User: The target is a DUF3553 domain-containing protein from Crateriforma.

Target sequence: MNSHVAPRHFSVGDRLVDPERPKWGTGVVVRDSSAARSPTVGQRLDVEWEHRGLTTVLTATRNLKPLDA

Starting nanobody sequence: QVQLQESGGGLVQPGGSLRLSCAASGFVSPIRSMGWFRQAPGKEREFVAASSRSGGSTNYADSVKGRFTISTDNAKNTVYLQMNSLNSGDTAVYYCAASLFNIRGADLESRWRYWGQGTQVTVSS

All structures and outcomes here are computed predictions, not laboratory measurements. What happens in the first trial, with the binder edit F101A?

Reply: The modelled interface deteriorates sharply. F101, in the binder's CDR3 loop, lies against target residues T26, V28, E48, W49 and E50. Alanine removes the ring, and no reliable pose is found, which suggests that this broad contact anchors the binder. The starting design remains the current lead.

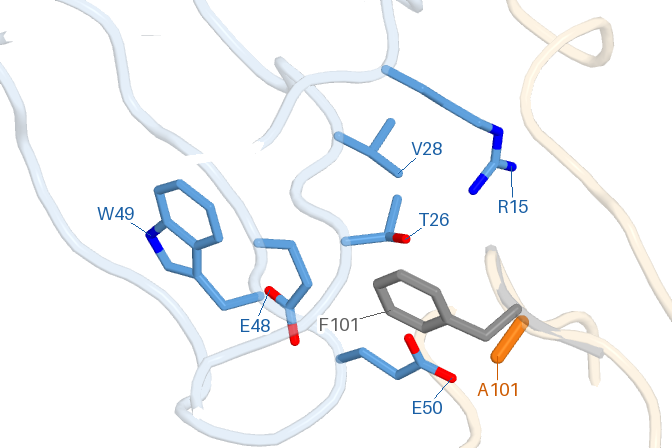
F101A laid onto the earlier pose, with the old side chain gray, the new one orange, and target R15, T26, V28, E48, W49 and E50 blue. Throughout, dashed lines are the polar contacts of just the one model drawn; the text goes by what most predictions agree on, which may be fewer bonds.

User: What does F27L do in CDR1?

Reply: Predicted binding is improved. Phenylalanine touches target V12 and G13, whereas leucine sits against target V12 and V30, plausibly a better match for its branched, nonpolar shape. Nearby, binder P30 moves from target G13 to V28, while target E48 gains packing from binder R113 and a hydrogen bond from binder Y114. F27L is carried forward in the current lead.

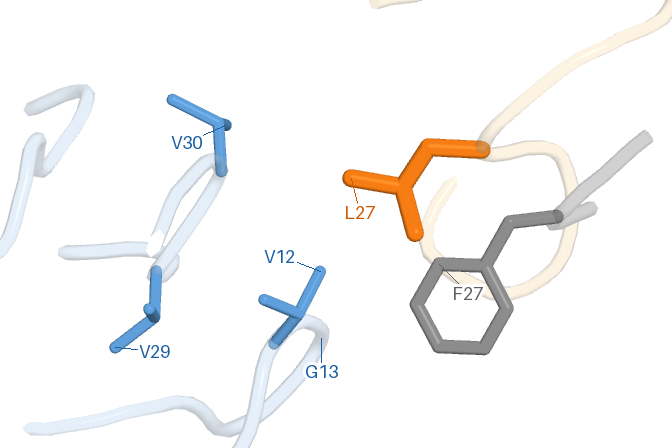
F27L beside target V12, G13, V29 and V30.

User: How about F101L?

Reply: Predicted binding is greatly reduced, and the binder has no dependable placement. Leucine is still hydrophobic, so that property alone seems insufficient to replace the flat ring lying across target T26, V28 and E48 to E50.

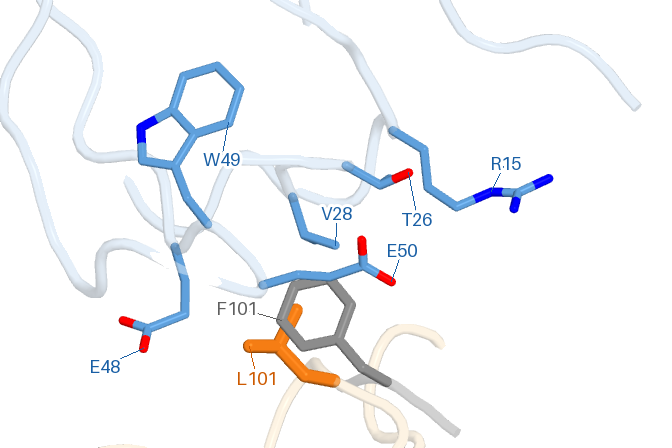
F101L with target T26, V28, E48, W49 and E50.

User: And L100V, next door in CDR3?

Reply: The modelled interface deteriorates badly. Binder L100 makes a backbone hydrogen bond to target R15 and rests against target V28 and E48. With valine, the pose becomes uncertain. Its shorter side chain, branched close to the backbone, may fail to reach that surface or may alter the loop.

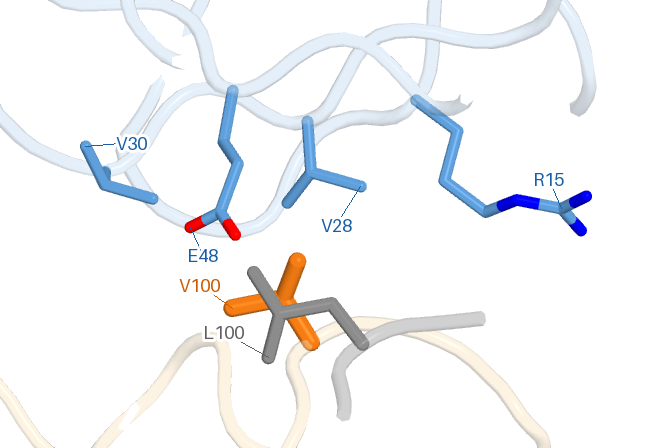
L100V near target R15, V28, V30 and E48.

User: What comes of F101S?

Reply: Predicted binding is much reduced. A small, polar serine probably cannot cover the target patch from T26 and V28 to W49 that phenylalanine occupies, and no convincing complex emerges.

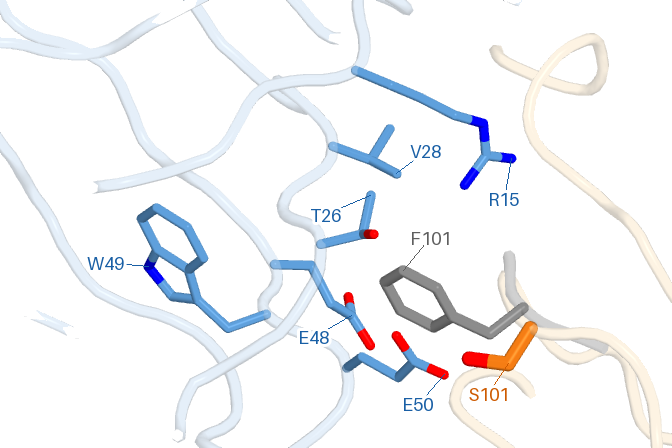
F101S laid onto the earlier pose, by target T26, V28, E48, W49 and E50.

User: What if G56T in CDR2 comes together with A106P in CDR3?

Reply: The modelled interface deteriorates. Neither position touches the target consistently, before or after. Yet binder L27 loses target V30, binder P30 slips from target V28 back to G13, and binder Y114 loses its hydrogen bond to target E48. Altered loop shape could be responsible, but the two edits cannot be separated.

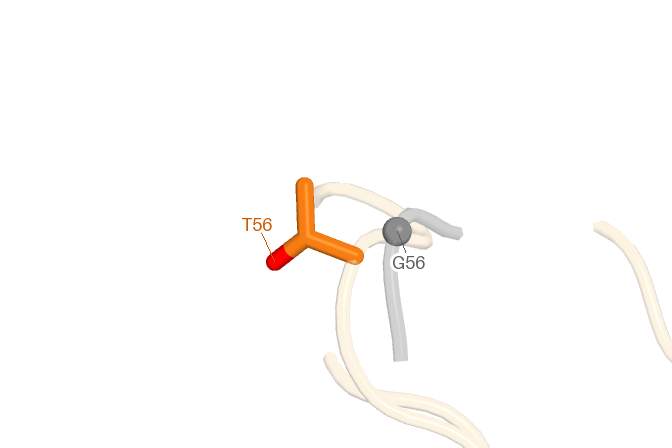
G56T, with no target residue close enough to draw.

User: How does F101Y fare?

Reply: Predicted binding is sharply reduced, with no trustworthy pose. Tyrosine keeps the ring and only adds a hydroxyl, which may be too bulky or too polar for the site around target T26, V28 and W49. The fit appears quite specific to phenylalanine.

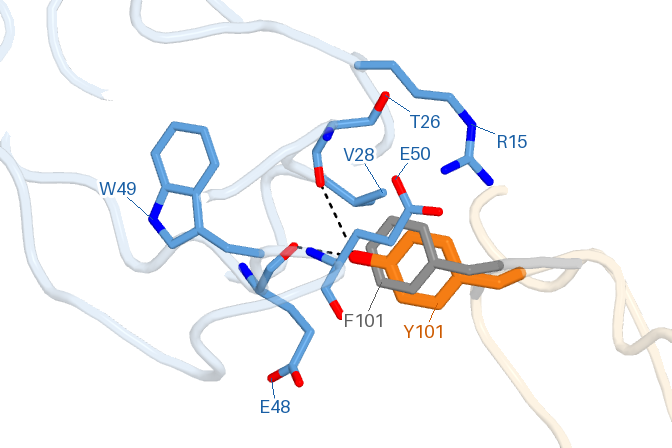
F101Y among target R15, T26, V28, E48, W49 and E50.

User: What about R32Y in CDR1, paired with L100I?

Reply: The modelled interface deteriorates severely. In the current lead, binder R32 leans on target R15 despite their shared positive charge, and binder L100 meets target V28 and E48. Tyrosine removes that charge, but the variant cannot be placed reliably. Isoleucine branches near the backbone as valine does and may share its problem, though either edit could be at fault.

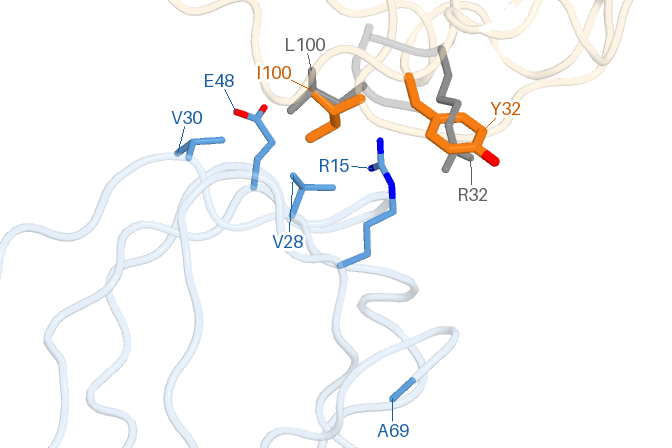
L100I and R32Y with target R15, V28, V30, E48 and A69.

User: What does P30V do in CDR1?

Reply: Predicted binding is reduced. Valine keeps proline's backbone hydrogen bond to target R15 and its contact with target V28, and also touches target G13. However, the hydrogen bond between binder Y114 and target E48 disappears, a loss that may outweigh the local gain.

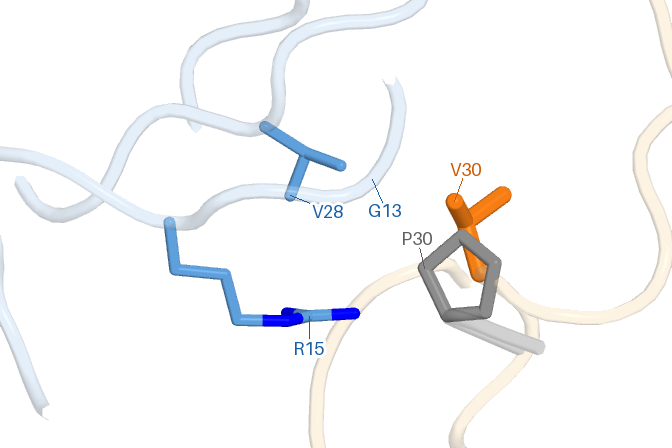
P30V beside target G13, R15 and V28.

User: And L100R?

Reply: The modelled interface deteriorates steeply, leaving no credible pose. Arginine might seem a partner for target E48, but it would also put a charge by the target's nonpolar V28 and positive R15, where leucine probably sits more comfortably.

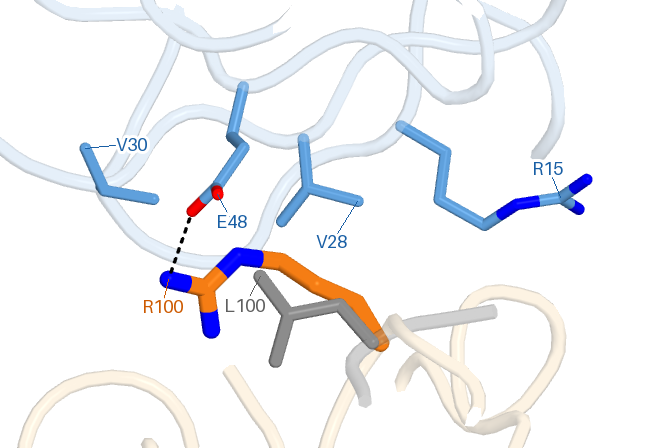
L100R near target R15, V28, V30 and E48.

User: What is the effect of R111Y in CDR3?

Reply: Predicted binding is greatly reduced, and the binder's position becomes uncertain. Binder R111 forms a salt bridge with target E50 in the starting design, but only grazes target E50 and H51 in the current lead. Such light contact does not explain so large a loss.

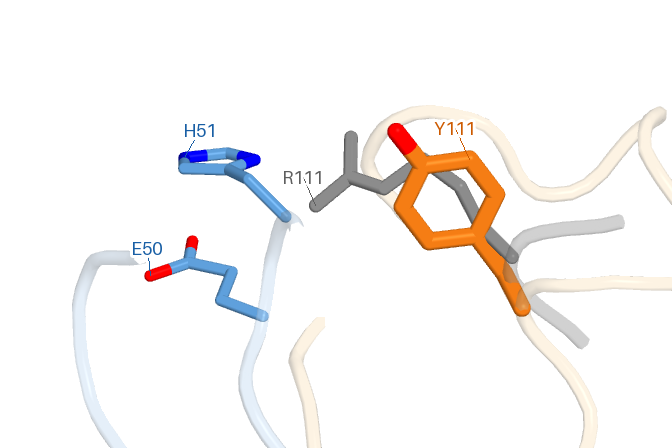
R111Y by target E50 and H51.

User: How do L100V and F101Y behave together?

Reply: The modelled interface again deteriorates sharply. The original pair covers target V28, E48 and their neighbors, while the new pair yields no reliable pose. Each edit is damaging alone, and neither compensates for the other.

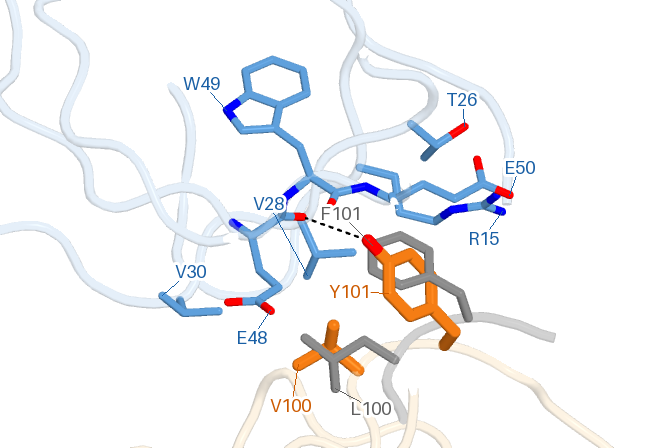
F101Y and L100V with target R15, T26, V28, V30 and E48 to E50.

User: What happens with L100F?

Reply: The modelled interface improves. Phenylalanine preserves the backbone hydrogen bond to target R15 and the packing against target V28 and E48, and extends to target V30. This position seems to reward reach combined with nonpolar character, as valine lacks the first and arginine the second. L100F joins F27L in the current lead.

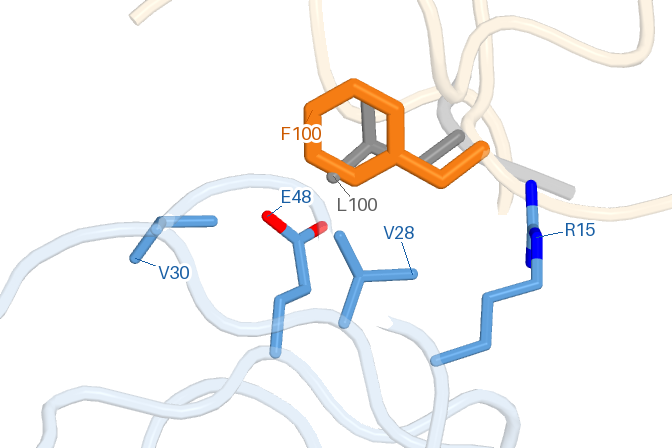
L100F near target R15, V28, V30 and E48.

User: How about P30L?

Reply: Predicted binding is essentially unchanged. Leucine retains the backbone hydrogen bond to target R15 and the contact with V28, and adds target G13. Meanwhile, binder L27 loses target V12, and binder R113 loses its salt bridge to target E48. These shifts may cancel out, and the current lead keeps proline.

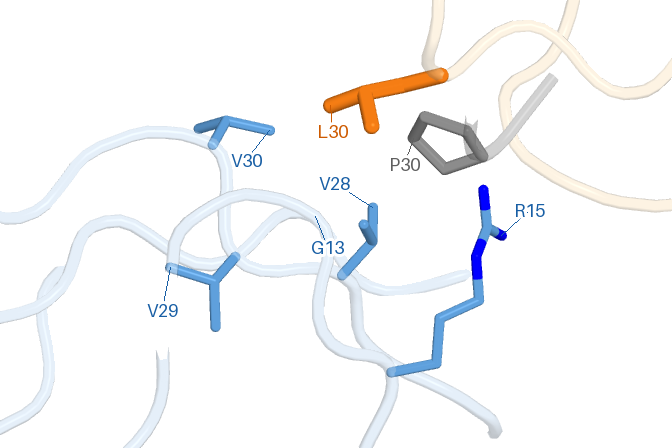
P30L beside target G13, R15, V28, V29 and V30.

User: What does R113D do in CDR3?

Reply: Predicted binding is reduced. Arginine lies against target E48 and forms a salt bridge with it. Aspartate still touches E48, but the two negative charges probably repel, and binder Y114 also loses its hydrogen bond there. R113 stays.

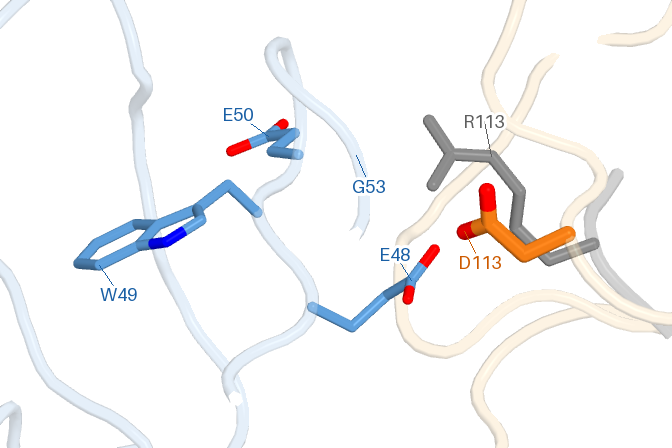
R113D with target E48, W49, E50 and G53.

User: And G105R with E109P, both in CDR3?

Reply: The modelled interface improves. Neither position has a stable target contact before or after, so the contacts do not explain why. Proline might stiffen the loop, or the more positive charge might suit target E48 and E50, but neither edit can be credited alone. Both enter the current lead.

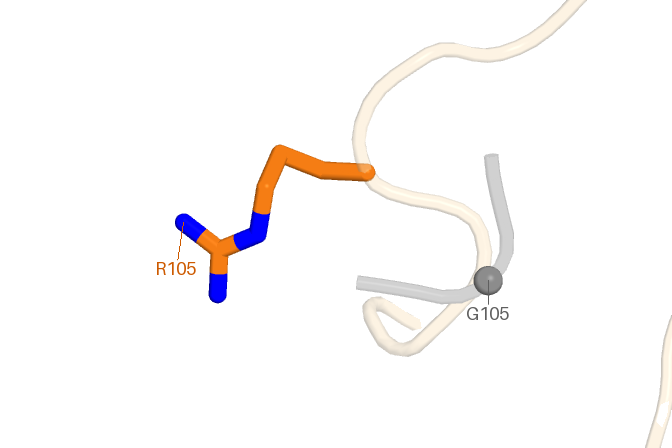
G105R, with the old binder laid onto the new pose and no target residue close enough to draw.

User: What comes of P30L with R32Q?

Reply: The modelled interface holds about level. Leucine makes the same contacts with target R15 and V28 as proline, and glutamine stays against R15 without the like charge. Any relief may be offset as binder L27 loses target V12 and binder R113 loses its packing against target E48. Neither edit is kept.

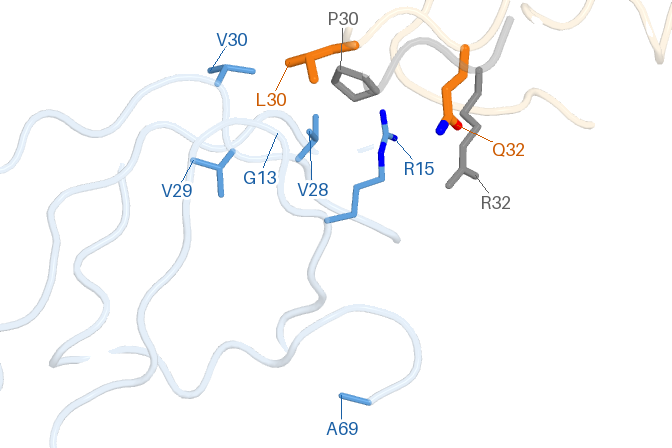
P30L and R32Q near target G13, R15, V28 and A69.

User: What if P30L is paired with S33T, also in CDR1?

Reply: Predicted binding is about unchanged. Leucine maintains the links to target R15 and V28, while neither serine nor threonine at binder position 33 steadily engages the target. Binder L27 again loses target V12, and the current lead stands.

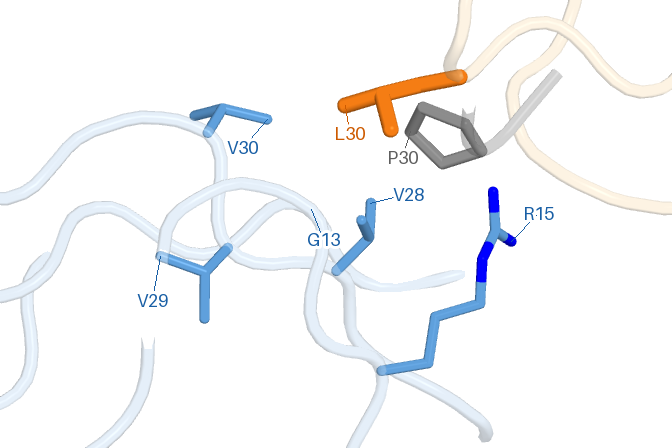
P30L with target G13, R15, V28, V29 and V30.

User: And P30L alone, now that the current lead carries G105R and E109P?

Reply: Predicted binding is again roughly unchanged. Leucine keeps the contacts with target R15 and V28 and adds G13, but binder Q1 loses target V30 and binder L27 loses target V12. The edit appears to redistribute contacts, and it is not kept.

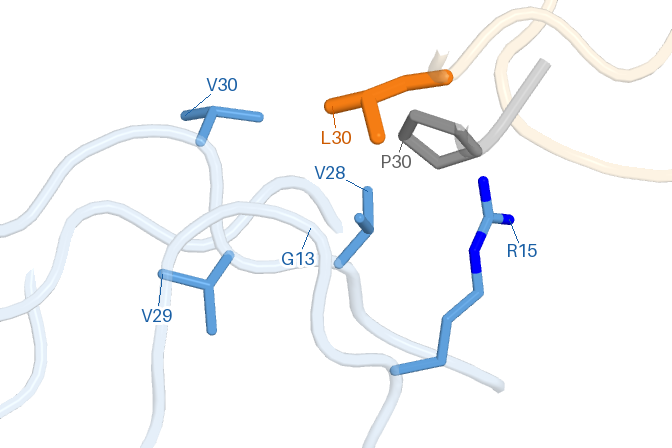
P30L alongside target G13, R15, V28, V29 and V30.

User: Which design is best overall?

Reply: The one carrying F27L, L100F, G105R and E109P. Its predicted binding is greatly improved over the start, though confidence in the modelled interface is only moderate.

Final sequence: QVQLQESGGGLVQPGGSLRLSCAASGLVSPIRSMGWFRQAPGKEREFVAASSRSGGSTNYADSVKGRFTISTDNAKNTVYLQMNSLNSGDTAVYYCAASFFNIRRADLPSRWRYWGQGTQVTVSS

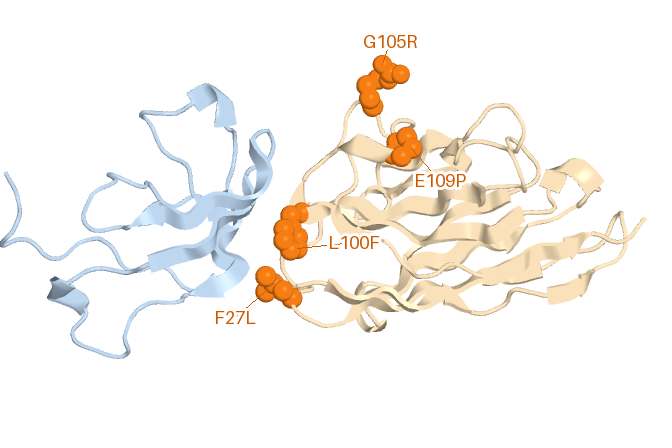
The whole final complex, with the target pale blue, the binder pale orange, and the side chains changed from the start as orange spheres.

User: What does this target want from a binder?

Reply: The predictions favor nonpolar cover over target V12, V28 and V30, supplied by leucine at binder position 27 and phenylalanines at 100 and 101. Around that core, binder P30 and F100 make backbone hydrogen bonds to target R15, while target E48 takes a positive partner in binder R113 and a hydrogen bond from binder Y114. They also favor keeping binder R111 and pairing R105 with P109, for less clear reasons. Binder position 30 tolerates leucine, but does worse with valine.

The predictions argue against a negative charge at binder position 113, a short or charged side chain at 100, and the G56T and A106P pair. They strongly disfavor every replacement tried for binder F101, even one as close as tyrosine.